The surface that this nanobody covered on its target, a PIG-L family deacetylase from Bacillota, was an exposed strand and the loop after it, flanked by helices. It offered backbone hydrogen bonds, a hydrophobic patch and many acidic side chains.

Target: MLPIPDLMEARNVLVVAPHPDDAEIAAGGTIALLAEKGAKITYAMVTDGSRGGLQPGISEAQMASIRRAEQEQAGKVLGVADIVWLGFQDTEVPQAEIVREPLISLIREIQPDFVITLDPWLPYEAHPDHRRTSMAAVEACLFAGLPMIQPEDLEHGLAPWQVTGIALALSAKPNTFIGIDSSWDKKVQALRCHKSQFPDPVWNMFYPMILAKSEEYGRRANAKTGEAFKVLTTTHLHVMPDTWQA

Starting nanobody: QVKLEESGGGLVQAGGSLRLSCAASERIFRIKNMAWFRQAPGAEREFVAVILRSGGSTYYADSVKGRFTISRDNAKVTVYLQMNNLKREDTAVYFCAVGFFYSSGLGFLRAAYWGQGTQVTVSS

Structure prediction before any mutation:
Amino acid sequence: MLPIPDLMEARNVLVVAPHPDDAEIAAGGTIALLAEKGAKITYAMVTDGSRGGLQPGISEAQMASIRRAEQEQAGKVLGVADIVWLGFQDTEVPQAEIVREPLISLIREIQPDFVITLDPWLPYEAHPDHRRTSMAAVEACLFAGLPMIQPEDLEHGLAPWQVTGIALALSAKPNTFIGIDSSWDKKVQALRCHKSQFPDPVWNMFYPMILAKSEEYGRRANAKTGEAFKVLTTTHLHVMPDTWQA
Amino acid sequence: QVKLEESGGGLVQAGGSLRLSCAASERIFRIKNMAWFRQAPGAEREFVAVILRSGGSTYYADSVKGRFTISRDNAKVTVYLQMNNLKREDTAVYFCAVGFFYSSGLGFLRAAYWGQGTQVTVSS
Repeated sequence: MLPIPDLMEARNVLVVAPHPDDAEIAAGGTIALLAEKGAKITYAMVTDGSRGGLQPGISEAQMASIRRAEQEQAGKVLGVADIVWLGFQDTEVPQAEIVREPLISLIREIQPDFVITLDPWLPYEAHPDHRRTSMAAVEACLFAGLPMIQPEDLEHGLAPWQVTGIALALSAKPNTFIGIDSSWDKKVQALRCHKSQFPDPVWNMFYPMILAKSEEYGRRANAKTGEAFKVLTTTHLHVMPDTWQA
Repeated sequence: QVKLEESGGGLVQAGGSLRLSCAASERIFRIKNMAWFRQAPGAEREFVAVILRSGGSTYYADSVKGRFTISRDNAKVTVYLQMNNLKREDTAVYFCAVGFFYSSGLGFLRAAYWGQGTQVTVSS
């Protein structure tokens, strides 16, 4: 089996997420740890979450403004260096071949050693924005290193770039478990920045669920709390029949 | 190739209005965010406004908020900058740009594609 790279040695990380809060839910503890170790963390937010309103009467533009501010504050809590907004419409993220085009260029610009995104193969994930974003991110990692893909990027100073690894959060078959005890409070604080998404009734149902899952992962990391990833290389993601067991 | 064609600049009296247009290819219009920047003589290029590719979300530089409006027309594959209550300080070459919008700065990545620019001159 091909070796997997060490996520915690990452120095330049691009996190690709479909909506505000998704990165914090999936990887907030690990993101905070990486930032504390001096890694540069950049978010690529595929949508601004404009259709995530719980109350009628708030326009999509108002919700987008609220959620952008919430995401910026959550990013500050975790030590995220910057956020790139791709501008795709919430609930209408197109198929992966459309979304990967700007992501390839962004990977070539930022030159990350690791990309973090959601696992596109998670069973029962019904939200098309999640599946399409994560598939596009994985495909972008595969293609960004190929000079014949989007060759016009070179005209703008963007050379092919091959990431060292890809970390798939919320995987049904993780291979990497990160203890997050020292960053758990930051994860919770960052999640609570998303006030429009986690009012107290929603938070009271959600928090026990994330704590329980985090304790399950923590046991695998010899910690009280943890996060889990399937960490792969682009080689794992191309004509390798055993990658699902990696 | 990315082709951005600005138009609508010209000479206008202070307090007047102009509308700038930027035509792009359908592919770019569909998948990239579009913005206006401006450059006054002897100054660095500065951000004016951005419209995100879908959802219609917009951001403005503080110096133009309430006076300028960025919009898009999907049928004409065109982004507009409506400039009202123009001031002498608005005199600049205005550039249409395509690229990524970063929260920390109202600039675009080095990969941004730029138009040729259109001159706006505001007389007193």

All structures and verdicts on binding here came from computation, with nothing measured. Numbering ran sequentially along each chain, not by an antibody scheme. Each mutant was built on the best design so far and compared with it.

The first mutant, G56V+L106R, changed a CDR2 and a CDR3 residue that had no lasting target contact. It was expected to help and was kept. V56 rested against target E60 and A61 while R106 found no steady partner, so the valine's added packing seemed the likelier cause, though neither substitution was tested alone.

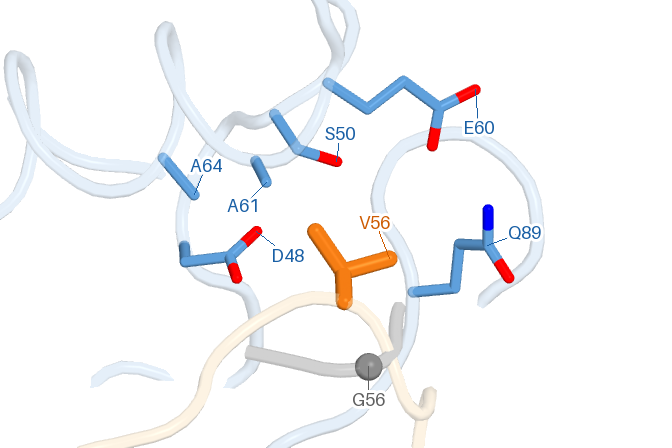
G56V near target E60 and A61, with the old residue gray, the new one orange and the target's residues blue. Only one of the repeated predictions is pictured each time, with dashes for its possible hydrogen bonds; the discussion ignores those that don't recur across predictions.

S57R+Y59W+Y113R replaced residues that hydrogen-bonded to target D48, hydrogen-bonded to R68 and lay against H156, respectively. The set was expected to hurt greatly. R57 formed a salt bridge with target D48 and R113 still touched H156, but W59 lost the hydrogen bond and binder V56 lost its packing. The larger side chains may have crowded CDR2.

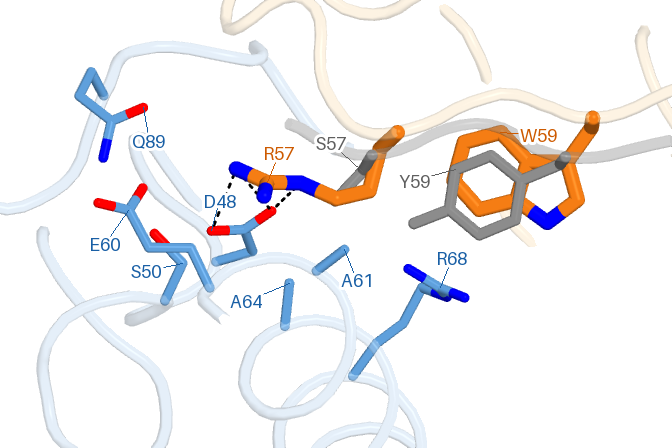
S57R+Y59W beside target D48, A64 and R68.

In R27K+S103D, the old arginine had paired with target E101 and E152, and the serine had hydrogen-bonded to target E72, D82, I83 and W85. This mutant was expected to hurt. K27 held neither salt bridge, and D103, although paired with target R68, sat near the like charge of E72. Both lost attraction and new repulsion were plausible causes.

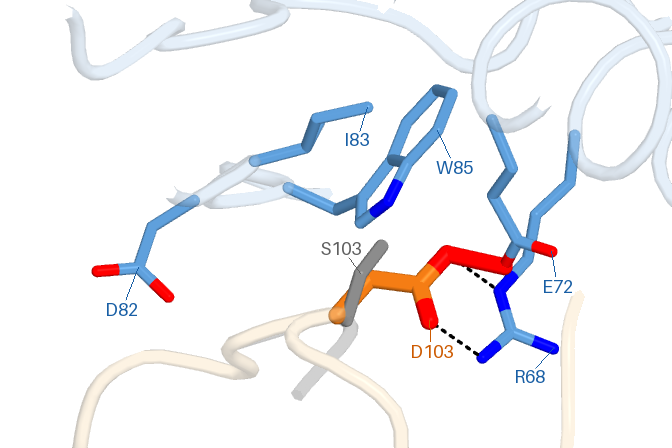
S103D among target R68, E72 and I83.

R27A+V56D+R110L removed that same arginine, the valine against target E60 and A61, and an arginine paired with target E109. Together they were expected to hurt. A27 lost its partners, and L110 traded its salt bridge for contact with target L158. D56 hydrogen-bonded to target S50 and Q89 but lay near D48 and E60. All three made the binder more negative, probably a poor match for an acidic surface.

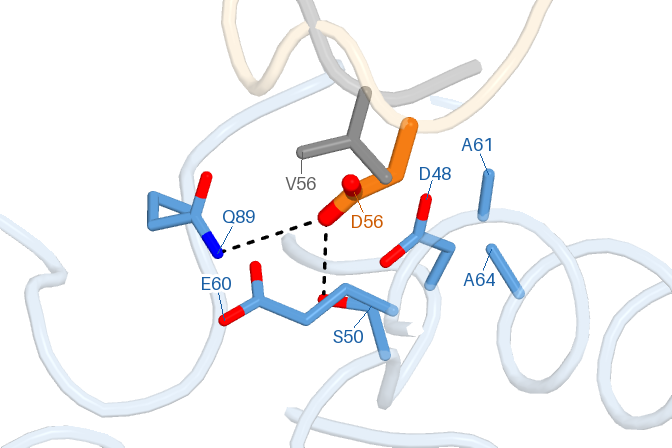
V56D near target D48, S50, E60 and Q89.

S104T+G105T+A112K altered CDR3, where S104 had hydrogen-bonded to target D82, G105 had no stable contact and A112 had grazed target H156. The trio was expected to help and was carried forward. In a shifted pose, T104 bonded to the backbone of target I83, T105 took up D82, and K112 formed salt bridges with target E152 and D153. Strand pairing and complementary charge could both have contributed.

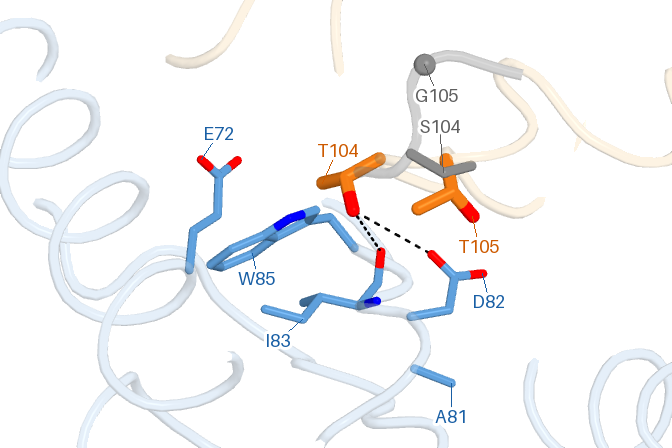
S104T+G105T along target D82 and I83.

K32Y replaced a CDR1 lysine that had a salt bridge to target E101. The substitution was expected to help, and it stayed. Y32 made no lasting contact, but binder F101 gained packing against target P102 and S105. Any benefit was probably indirect, since the tyrosine's own contacts did not explain it.

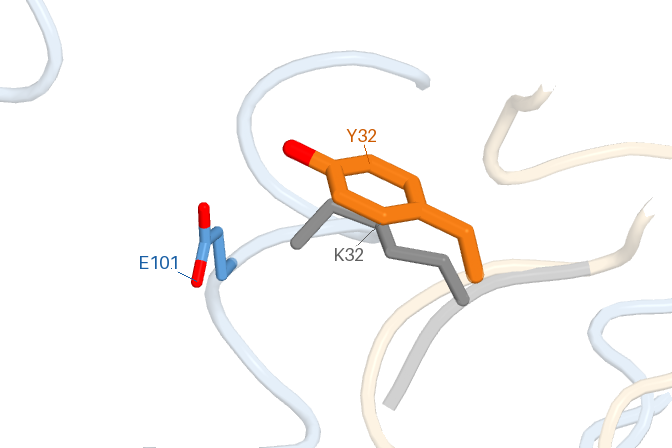
K32Y with target E101.

Next door, N33D changed an asparagine that hydrogen-bonded to the backbone of target L86. It was expected to hurt severely. D33 lost that contact, the pose moved, and binder S54 lost its backbone bond to target G87. The likely reason was that aspartate lacks the amide with which asparagine donates a hydrogen bond.

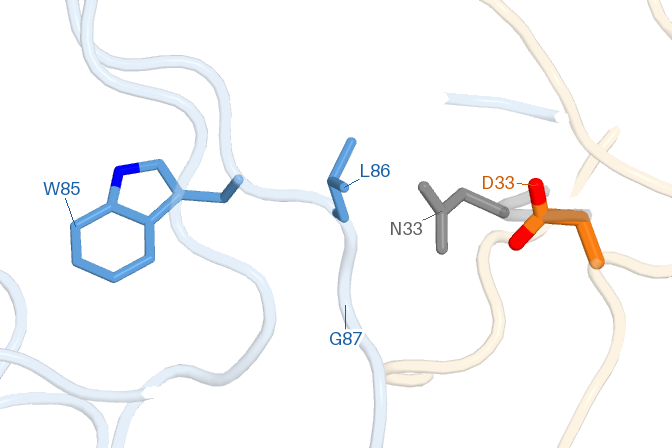
N33D beside target W85, L86 and G87.

S54L+V56R exchanged the serine bonded to target G87 and the valine resting on target E60 and A61. The pair was expected to hurt greatly. R56 made salt bridges with target D48 and E60, and L54 touched target F88 and Q89, but the bonds to the G87 and L86 backbones disappeared. New side-chain contacts apparently could not replace that close fit.

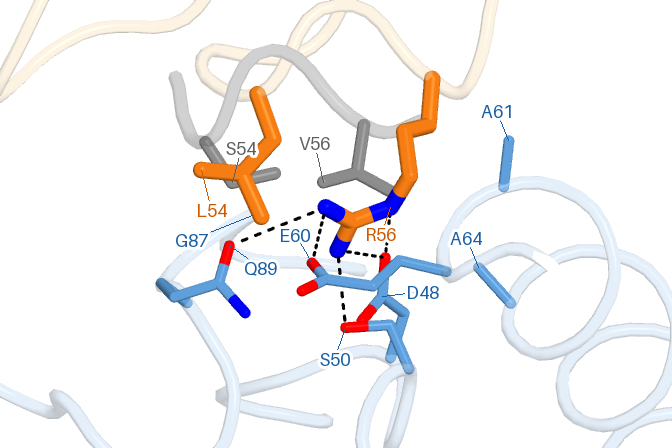
S54L+V56R near target D48, E60, G87 and Q89.

In L52A+F101Y, the leucine had touched target G87, and the phenylalanine had lain on target V84, L86, P102, S105 and L106. This mutant was expected to help greatly and became the best design so far. A52 still touched G87. Y101 kept most of the ring's packing and added hydrogen bonds to target E109 and the S105 backbone. The new hydroxyl offered a natural explanation, although the smaller residue at 52 may also have mattered.

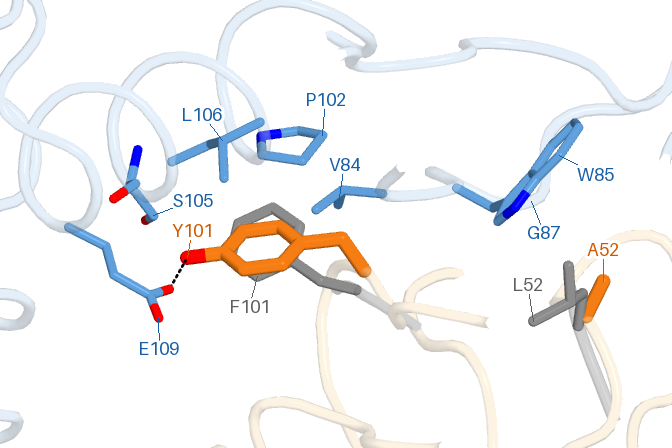
L52A+F101Y with target V84, G87, S105 and E109.

S54P+S103P put prolines in place of two serines, one bonded to target G87 and the other to target D82 and I83. They were expected to hurt badly. The pose shifted and those bonds vanished, leaving P54 against target Q89 and P103 just brushing W85. Proline has neither a backbone NH nor a hydroxyl and restricts loop shape, which probably accounted for the loss.

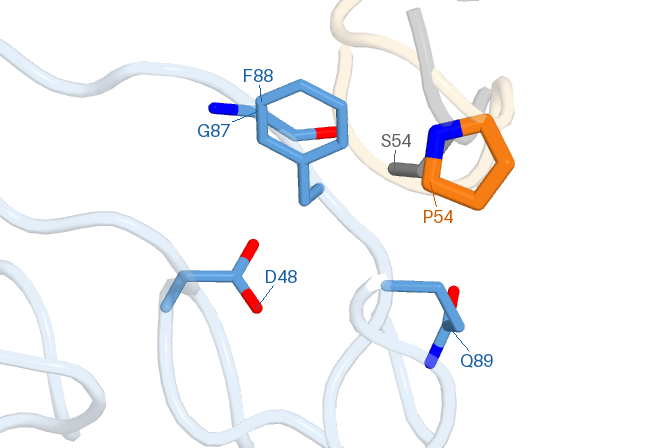
S54P beside target G87, F88 and Q89.

Before T58Q+R110Y, the threonine's backbone bonded to target R68, while the arginine paired with target E109 and bonded to the H156 backbone. The mutant was expected to make little difference and was not kept. Q58 only skimmed R68 and Y110 lay against E109. New contacts from binder K112 and Y113 to target H156 may have offset the lost bonds.

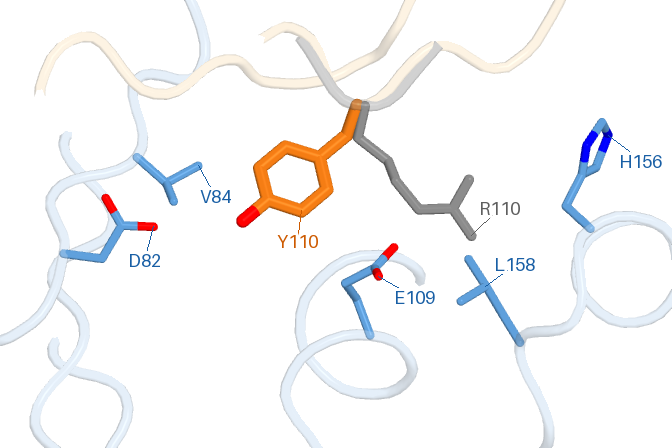
R110Y near target E109, H156 and L158.

Y101K replaced the tyrosine that covered the hydrophobic patch and bonded to target S105 and E109. On its own, it was expected to hurt greatly. K101 formed a salt bridge with E109 and still touched target V84 and L106, but no longer L86 or S105. Matching charge seemed a poor substitute for a broad aromatic ring.

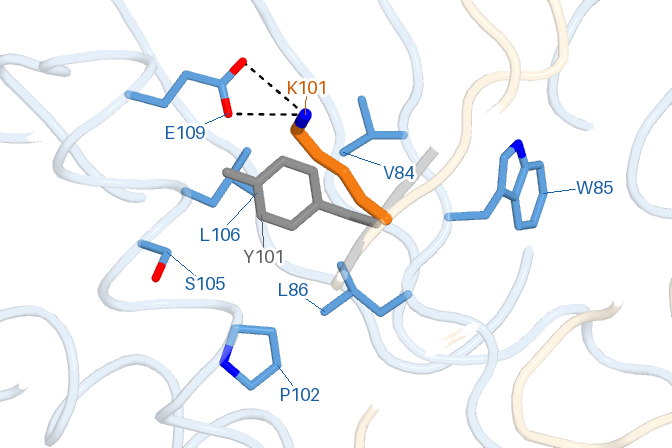
Y101K among target V84, L86, L106 and E109.

N33D+R110V changed the asparagine bonded to target L86 and the arginine that held target E109 and H156. The combination was expected to hurt. In a shifted pose, D33 had no steady partner, V110 lay against target E152, D153 and H156, and binder S54 lost its bond to G87. The resemblance to N33D alone suggested that the aspartate was at least partly responsible.

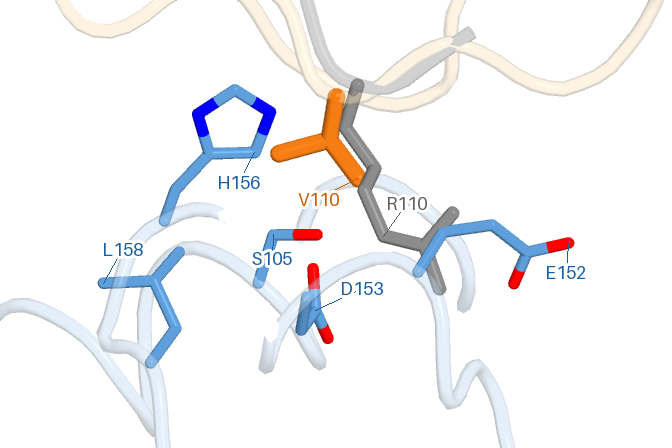
R110V near target E152, D153 and H156, with the old binder laid onto the new pose.

S54L+Y101S+Y113H replaced the serine bonded to target G87, the tyrosine on the hydrophobic patch and a tyrosine that grazed target H156. These were expected to hurt severely. All three new residues made only glancing contact. Losing the ring and the backbone bond together was the probable cause, in line with earlier mutants at 54 and 101.

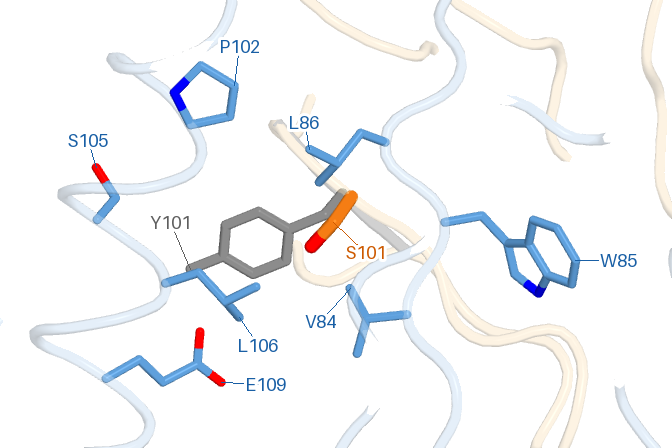
Y101S facing target V84, W85 and L86.

In N33V+V56Y+Y59D, the old residues had respectively bonded to target L86, rested on E60 and brushed R68. The mutant was expected to hurt greatly. Y56 lay against target E60 and Q89, D59 barely reached R68, and V33 made no bond to L86. That missing hydrogen bond was again a suspect, though the three effects could not be separated.

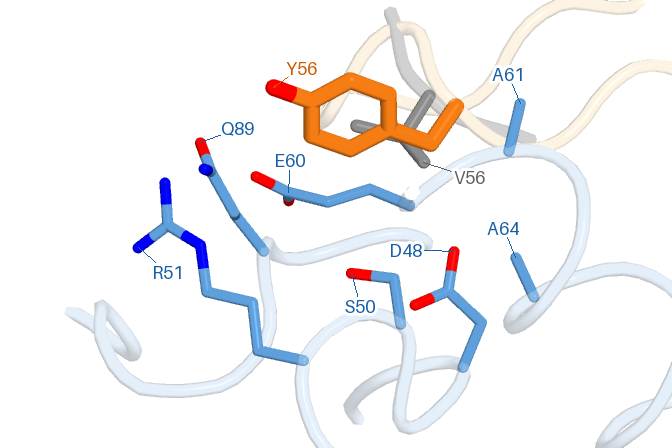
V56Y near target E60 and Q89.

The best design overall was therefore K32Y+L52A+G56V+F101Y+S104T+G105T+L106R+A112K. Relative to the start, these substitutions were expected to help greatly, and the interface was predicted with confidence.

Final nanobody: QVKLEESGGGLVQAGGSLRLSCAASERIFRIYNMAWFRQAPGAEREFVAVIARSGVSTYYADSVKGRFTISRDNAKVTVYLQMNNLKREDTAVYFCAVGFYYSTTRGFLRAKYWGQGTQVTVSS

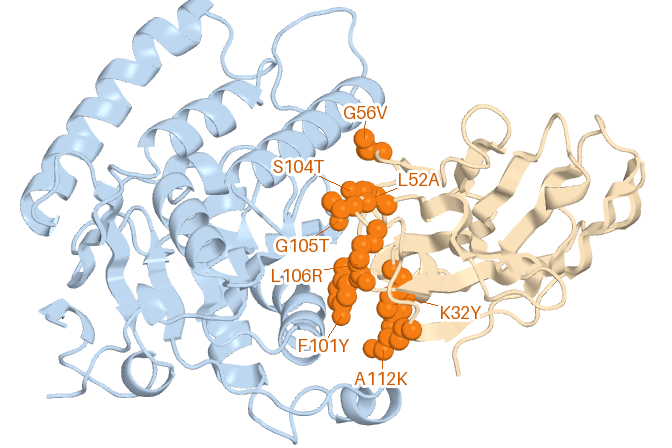
The final complex, with the target pale blue, the binder pale orange and side chains that differ from the start as orange spheres.

The predictions favored a binder that followed the target's strand and loop from D82 to G87 with hydrogen bonds. On the binder, this meant asparagine at 33, serine at 54, the backbone of Y102 and small hydroxyl-bearing residues at 103 to 105. They also favored aromatic rings at 100 and 101, especially a tyrosine at 101 that covered target V84, L86 and L106 while reaching E109. Around this core, the preferred design had compact side chains at binder positions 52, 56 and 57 and positive ones at 106, 110 and 112, although R110 appeared replaceable.

The predictions disfavored aspartate at binder position 33 and lysine at 101, each tested alone. Combined mutants argued, less directly, against proline at 54 or 103, bulky residues in CDR2, and acidic residues facing target D48, E60 or E72. On this surface, an added salt bridge was not expected to rescue a mutant that gave up the bonds to target L86 and G87 or the aromatic packing.